Reshaping an antibody Fv against an antitoxin's toxin-binding domain

This site asks a binder to cover exposed leucine, valine and aromatic side chains while also satisfying the charges and backbone polar groups scattered among them. It spans helices and loops of an antitoxin Xre/MbcA/ParS-like toxin-binding domain-containing protein from Gammaproteobacteria. Every structure and binding outcome here is computed, not measured.

Target sequence: MTSDQMTTDDLRSLAYTEAVELFEGDSKAADRWLSSPAHGLGGCAPGSLMKTKEGIEKVRTLIGQLERGVLP

Starting Fv: VH: QVQLVQSGAEVRKPGASVTVSCKTSGYTSTPDYIVWVRQAPGQGLEWMGVINFNKGEKYFAQKFKGRVTLTRDTSTSTVFMELSSLRSDDTAIYYCARNYFDPDSSDSYLALAFWGQGTLVTVSS VL: DIVMTQSPLSLPVTPGEAASISCRSSQSLVDELGNNYLDWYLQKPGQSPQLLIYLASYRYTGVPHRFSGSGSGTEFTLKISRVEAEDVGVYYCMQTLEGITFGQGTKVEIK

In silico complex, binder last:
Amino acid sequence: MTSDQMTTDDLRSLAYTEAVELFEGDSKAADRWLSSPAHGLGGCAPGSLMKTKEGIEKVRTLIGQLERGVLP
Amino acid sequence: QVQLVQSGAEVRKPGASVTVSCKTSGYTSTPDYIVWVRQAPGQGLEWMGVINFNKGEKYFAQKFKGRVTLTRDTSTSTVFMELSSLRSDDTAIYYCARNYFDPDSSDSYLALAFWGQGTLVTVSS
Amino acid sequence: DIVMTQSPLSLPVTPGEAASISCRSSQSLVDELGNNYLDWYLQKPGQSPQLLIYLASYRYTGVPHRFSGSGSGTEFTLKISRVEAEDVGVYYCMQTLEGITFGQGTKVEIK
Repeated sequence: MTSDQMTTDDLRSLAYTEAVELFEGDSKAADRWLSSPAHGLGGCAPGSLMKTKEGIEKVRTLIGQLERGVLP
Repeated sequence: QVQLVQSGAEVRKPGASVTVSCKTSGYTSTPDYIVWVRQAPGQGLEWMGVINFNKGEKYFAQKFKGRVTLTRDTSTSTVFMELSSLRSDDTAIYYCARNYFDPDSSDSYLALAFWGQGTLVTVSS
Repeated sequence: DIVMTQSPLSLPVTPGEAASISCRSSQSLVDELGNNYLDWYLQKPGQSPQLLIYLASYRYTGVPHRFSGSGSGTEFTLKISRVEAEDVGVYYCMQTLEGITFGQGTKVEIK
């Protein structure tokens, strides 16, 4: 299922799962990250952007970049 | 504080191999990447490869593909870089470096905030 | 591969003088979030490199405010508003958008 076919709630849940995976299952670290300003999001906390599909996709994009890291 | 401590200087002959270790102390959250960079005498910085410490994924600069091996020992928080088929132009200081990632910090990103002290490898006949 | 080109390669300065270092990439370093994957490092004599600026313009914790980064796309600048003796060393830009590439380095020294 593509992101265009998901509800906002489904997409938010997916983004949360991806954030937890970024921290290798540590949901408390993921929660703290979601609440903390991130320079990769222009100083917004990731959680503050997750009210809309557009904001959720920005958060998912940042997670993907962090997962890739300095790995090309 | 995160510290990266590297093994000591090495001398090798052409054709041999060398292994440099890089031990991390202190804690950060994932993602956790160790990057290897070298610097020949009087020259600039040159990337060699990277390992994701937690997942073990590895990527190498094209120049070093086939000659560099990266391994990790999770029990000792140590990464090992092996460079094989040494040539005299491999004489350099070899650095390990890593990102800073703390979920509570706006500085949490992939930039290389921590560097080891460097390991001189001399290749001479 | 992305080529990073620094200028000048040597920059003698008088203490208290401003300094400006340029870094150009062979392709854009901006991603779809608007972030520029460009970092700046200082290597003081006899030391390992140390991080100054990441994402083109953010100072790393503890870096003095006299250091500032700017630029976007393919052209980036590091400025030191008033050079101090402790700022001597070689400055490198580094891209991380596609692999890792360093500029050639800019040697800043007191004249």

Numbering is sequential along each chain. Binder residues are labelled heavy or light, and unlabelled residues belong to the target. Each variant is built on the current lead, initially the starting Fv.

Variant 1. Heavy E57D shortens a CDR-H2 acid that only grazes target L71. Versus the starting Fv, it is predicted to bind better, and it becomes the current lead. The aspartate is just as marginal against L71, while heavy F101 gains contact with L22. The benefit may be indirect, since the local contacts do not explain it.

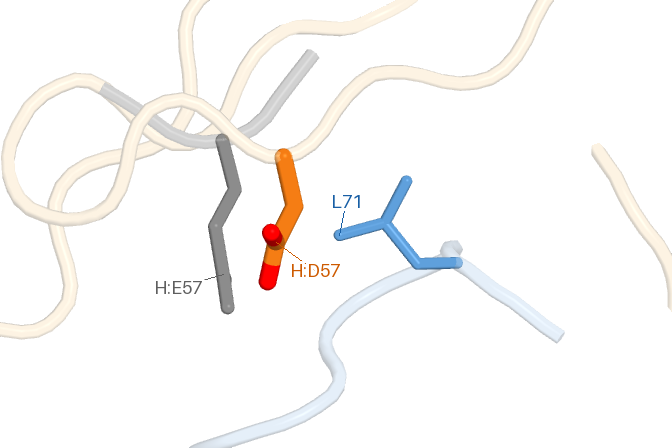
Heavy E57D beside target L71, with the old side chain gray, the new one orange and the target blue. Only one of the repeated predictions is pictured each time, with dashes for its possible hydrogen bonds; the text follows the consensus of the predictions, so the two can differ.

Variant 2. Heavy F101R replaces a CDR-H3 ring lying against L22, F23, W33 and L66, and light G99M adds a side chain at the fringe of V70. Predicted affinity drops sharply. The arginine keeps L22 and hydrogen-bonds to the L66 backbone but leaves both aromatics, and heavy P31 loses L22. The methionine reaches P72. Putting a charge into a hydrophobic cluster is the likely cost, though the two replacements are not separated.

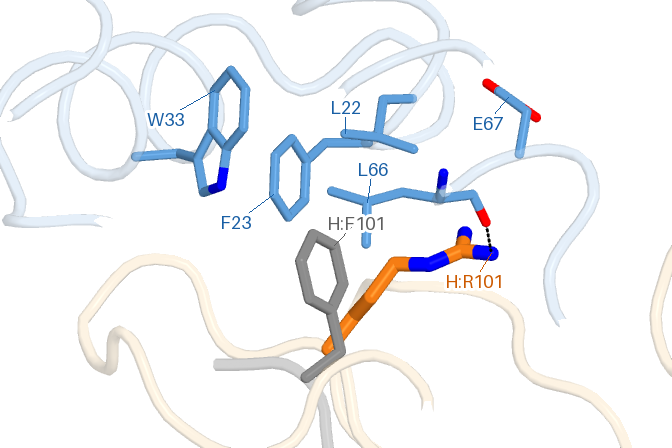
Heavy F101R with target L22, F23, W33, L66 and E67.

Variant 3. Heavy D104L and heavy D107T remove two CDR-H3 acids, one salt-bridged to R32 and the other brushing H39. The pair is predicted to leave the Fv a far poorer binder. The complex cannot be modelled reliably, so there are no new contacts to interpret. Losing the charge partner of R32 is a plausible but unconfirmed cause.

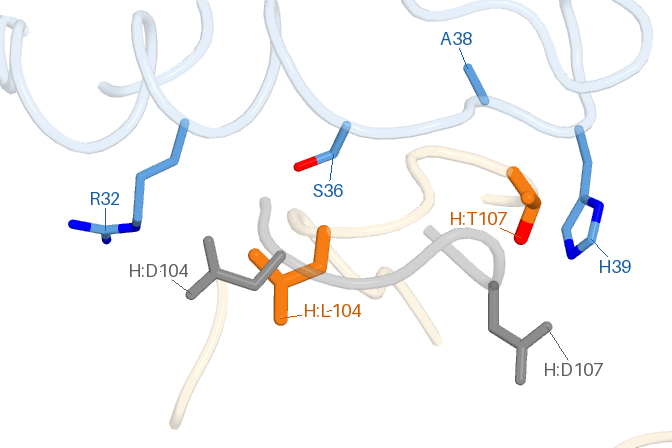
Heavy D104L and heavy D107T with target R32, S36, A38 and H39.

Variant 4. Light D31S changes a CDR-L1 aspartate that hydrogen-bonds to Q65. The Fv ends up binding far worse in the prediction. Serine hardly reaches Q65, and heavy F101 loses L22. The carboxylate probably offers the glutamine amide an acceptor at a distance that the shorter hydroxyl cannot match.

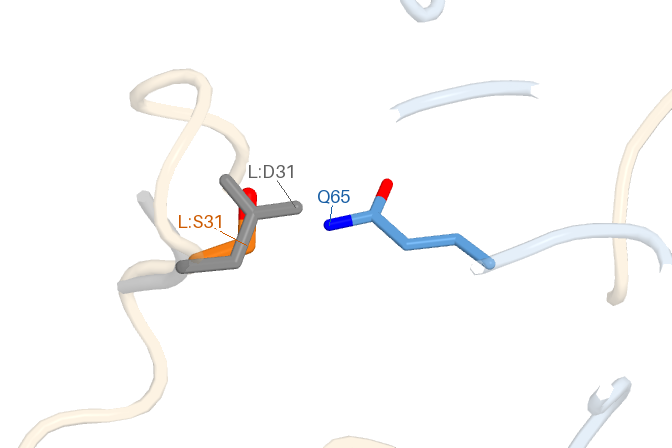
Light D31S with target Q65.

Variant 5. Heavy P31R replaces a CDR-H1 proline resting on L22 and L66, while heavy D104T replaces the acid paired with R32. Together they hurt computed binding. The arginine keeps L22, hydrogen-bonds to the E21 and L22 backbones, and forms a salt bridge with E67. Threonine still touches R32 but cannot pair with its charge. Heavy V50, heavy F101 and heavy P103 lose L71, W33 and A29 respectively. The new polar contacts apparently do not repay the lost packing and salt bridge.

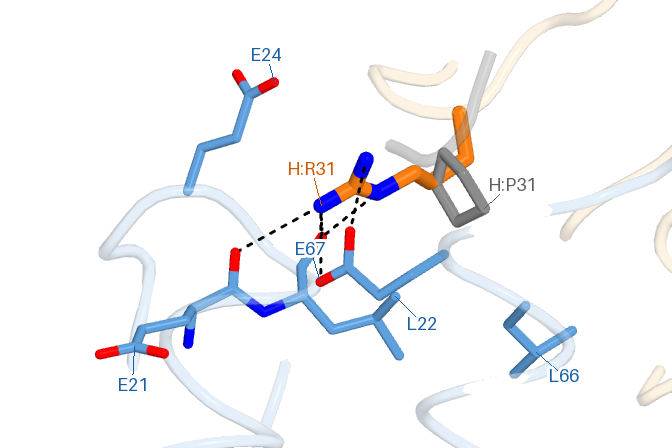
Heavy P31R with target E21, L22, E24, L66 and E67.

Variant 6. Heavy Y27F alters a CDR-H1 residue with no persistent target contact, and light L33M alters a CDR-L1 leucine seated against K58, T61 and L62. Versus the current lead, this variant is predicted to bind much worse. The phenylalanine remains off the target, and the methionine keeps K58 and T61 but loses L62. Branched leucine may fit this helix face better than a flexible chain, although an effect of the heavy replacement cannot be excluded.

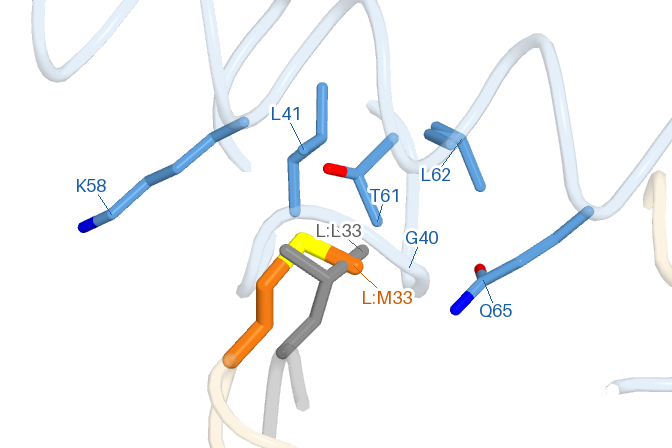
Light L33M with target G40, L41, K58, T61, L62 and Q65.

Variant 7. Heavy Y33F takes the hydroxyl from a CDR-H1 tyrosine that hydrogen-bonds to the L66, E67 and G69 backbones and lies against R68, G69 and L71. Heavy F101S removes the ring contacting L22, F23, W33 and L66. Modelled affinity moves downward. Heavy F33 retains only G69 packing, and heavy S101 holds no lasting contact. Heavy S106 picks up W33, but heavy V50 loses L71 and heavy P103 loses F23 and A29. Both replacements seem to remove an anchor, and their shares of the loss are unknown.

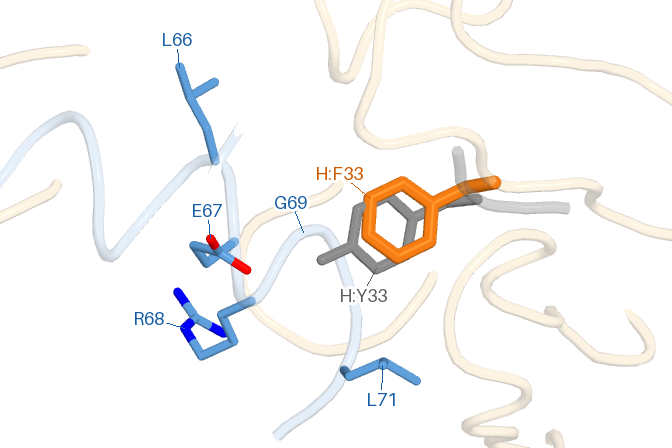
Heavy Y33F with target L66, E67, R68, G69 and L71.

Variant 8. Heavy P103Q replaces a CDR-H3 proline nestled among F23, A29, R32 and W33, whose backbone hydrogen-bonds to S36. It is predicted to make the Fv a poorer binder. Glutamine keeps only R32, and neighbouring contacts shift: heavy F101 loses L22, heavy D104 loses its packing against R32, and heavy D107 takes over H39 from heavy S106. A long polar side chain likely fits this niche badly and displaces the loop.

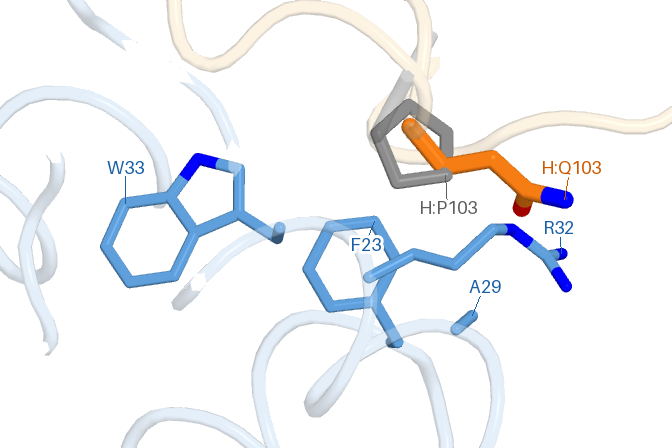
Heavy P103Q with target F23, A29, R32 and W33.

Variant 9. Heavy K58T changes a CDR-H2 lysine that skims L71, and light Y37R changes a CDR-L1 tyrosine hydrogen-bonded to Q65. The Fv ends up with better predicted binding, and both replacements join the current lead. Threonine still only skims L71, while arginine gives up the hydrogen bond and sits at the edge of Q65 and G69. These contacts do not account for the gain, but that particular bond appears dispensable.

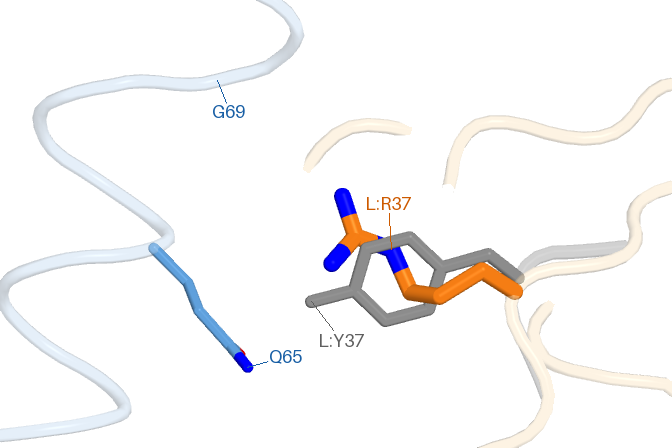
Light Y37R with target Q65 and G69.

Variant 10. Heavy S106A replaces a CDR-H3 serine against P37 and H39, and light L33Y replaces the leucine on K58, T61 and L62. The combination badly hurts computed binding. Alanine now meets W33, S36, A38 and P46 and makes a backbone hydrogen bond with P37. Meanwhile heavy P103 loses W33 and S36, and heavy L110 loses L66. Tyrosine touches T61 and Q65 but misses K58 and L62. Either the rearranged loop or the bulky ring could be responsible, though both replacements tried for light L33 forfeit L62.

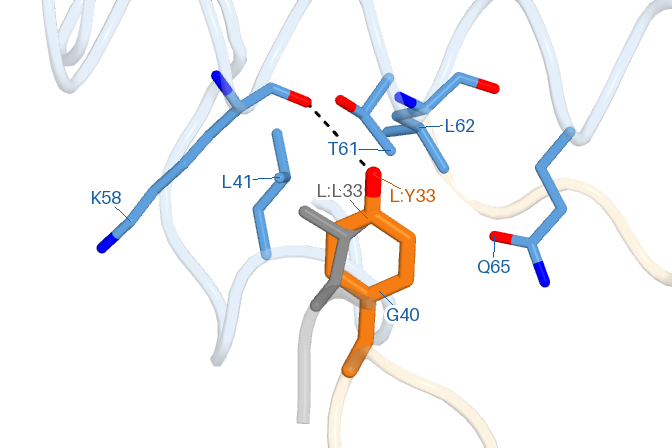
Light L33Y with target G40, L41, K58, T61, L62 and Q65.

Variant 11. Heavy P103S changes the proline contacting F23, A29, R32, W33 and S36, and heavy Y109L changes a CDR-H3 tyrosine now only brushing L66. Versus the current lead, the variant is predicted to bind about equally well, and it is not kept. Serine preserves F23 and A29 packing and hydrogen-bonds to R32 and, backbone to backbone, to W33. Leucine settles on L66 as heavy L110 loses it, and heavy D104 loses its packing against R32. A small residue seems able to stand in for proline, unless the leucine is masking a cost.

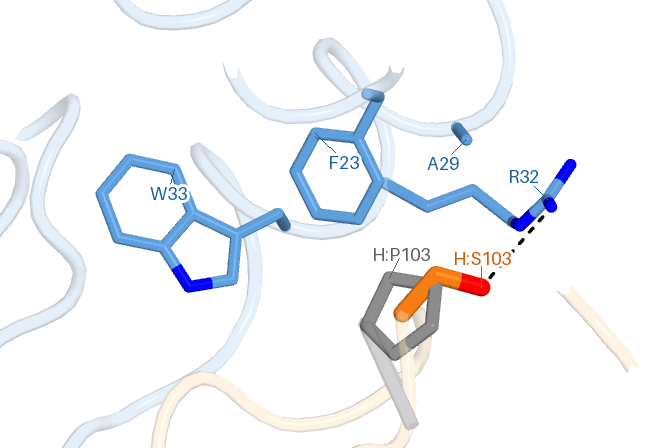
Heavy P103S with target F23, A29, R32 and W33.

Variant 12. Heavy D32V replaces a CDR-H1 acid with no stable target contact, and heavy Y109E replaces the tyrosine at the margin of L66. Predicted affinity moves upward, and both are carried into the current lead. Neither new side chain consistently touches the target. Altered loop shape or electrostatics might contribute, but the contacts give no answer.

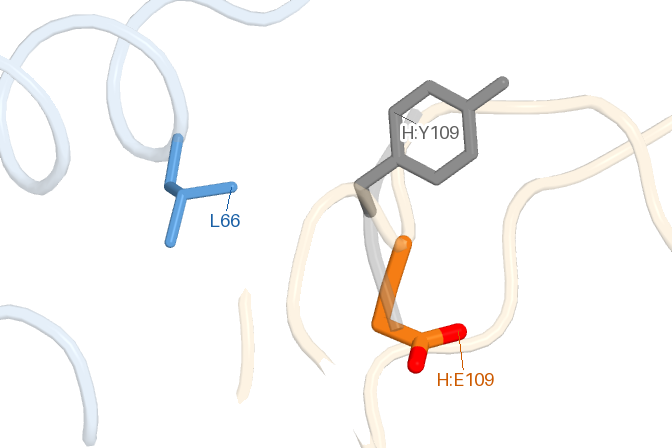
Heavy Y109E with target L66.

Variant 13. Heavy Y27G removes a ring that now grazes E24, and light I100W enlarges a CDR-L3 residue resting on V70. The result is predicted to be a poorer binder. Glycine makes no steady contact. Tryptophan keeps V70, but heavy V50 and light T96 both lose it, and heavy Y33 loses L71. The indole may crowd a pocket shared by the two chains, while glycine may also loosen CDR-H1.

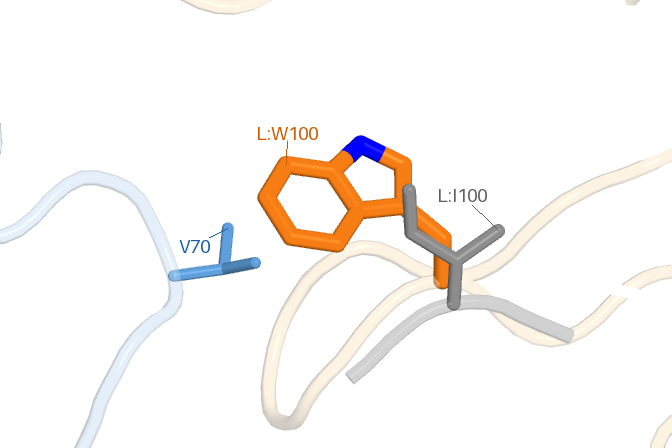
Light I100W with target V70.

Variant 14. Heavy T30L changes a CDR-H1 threonine against F23. Heavy P103W changes the proline that lies on F23, A29 and W33 and hydrogen-bonds through its backbone to W33 and S36. The Fv ends up binding worse in the model. Leucine keeps F23. Tryptophan contacts F23, A29 and R32 but loses W33 and both hydrogen bonds, and heavy D104 no longer lies against R32. Taken with glutamine and serine, this suggests a size limit at heavy 103, although the leucine's effect is not isolated.

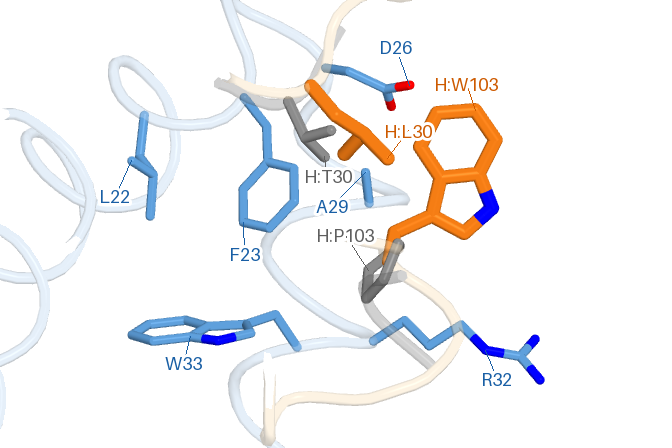
Heavy P103W and heavy T30L with target L22, F23, D26, A29, R32 and W33.

Variant 15. Heavy D107Q neutralizes a CDR-H3 aspartate that has no regular target contact in the current lead. It neither helps nor hurts predicted binding appreciably, and it is not adopted. Glutamine only just reaches H39, so this position probably contributes little.

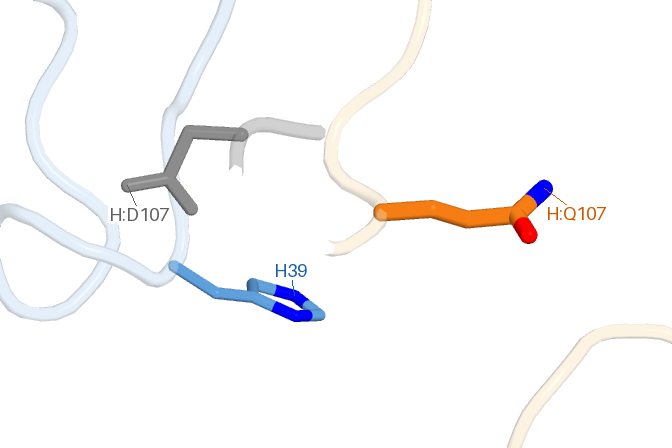
Heavy D107Q with target H39, the old binder laid onto the new pose.

The best design overall is variant 12, carrying heavy D32V, heavy E57D, heavy K58T, heavy Y109E and light Y37R. It is predicted to bind far better than the starting Fv, and its interface is modelled with confidence.

Final Fv: VH: QVQLVQSGAEVRKPGASVTVSCKTSGYTSTPVYIVWVRQAPGQGLEWMGVINFNKGDTYFAQKFKGRVTLTRDTSTSTVFMELSSLRSDDTAIYYCARNYFDPDSSDSELALAFWGQGTLVTVSS VL: DIVMTQSPLSLPVTPGEAASISCRSSQSLVDELGNNRLDWYLQKPGQSPQLLIYLASYRYTGVPHRFSGSGSGTEFTLKISRVEAEDVGVYYCMQTLEGITFGQGTKVEIK

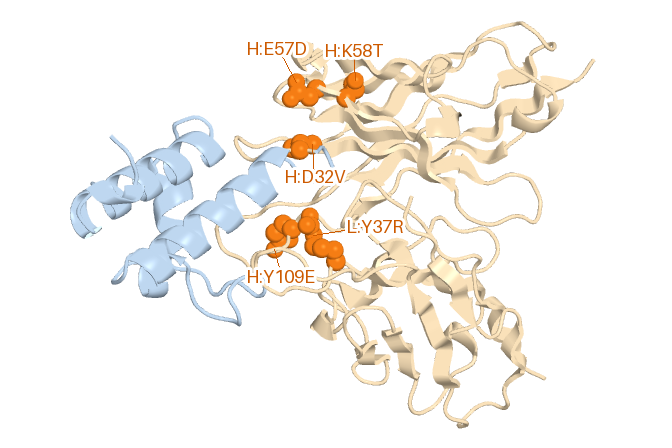
The whole final complex, with the target pale blue, the binder pale orange and side chains that differ from the start as orange spheres.

For this target, the predictions favor an aromatic ring at heavy 101 against L22, F23, W33 and L66, a compact residue such as proline at heavy 103, and an acid at heavy 104 facing R32. They favor tyrosine at heavy 33 to hydrogen-bond with the backbone from L66 to G69. On the light chain, they favor aspartate at light 31 for Q65, leucine at light 33 to reach L62, and a modest aliphatic residue at light 100 beside V70. Among these, only heavy 103 and light 31 have support from single replacements, and the rest are inferred from pairs.

The computed results argue against putting charge into the hydrophobic cluster, adding bulk at the snug positions, or trading established packing for new polar contacts. The predicted gains come mostly from positions that scarcely touch the target, so the favored approach is to preserve the central contacts and vary the residues around them.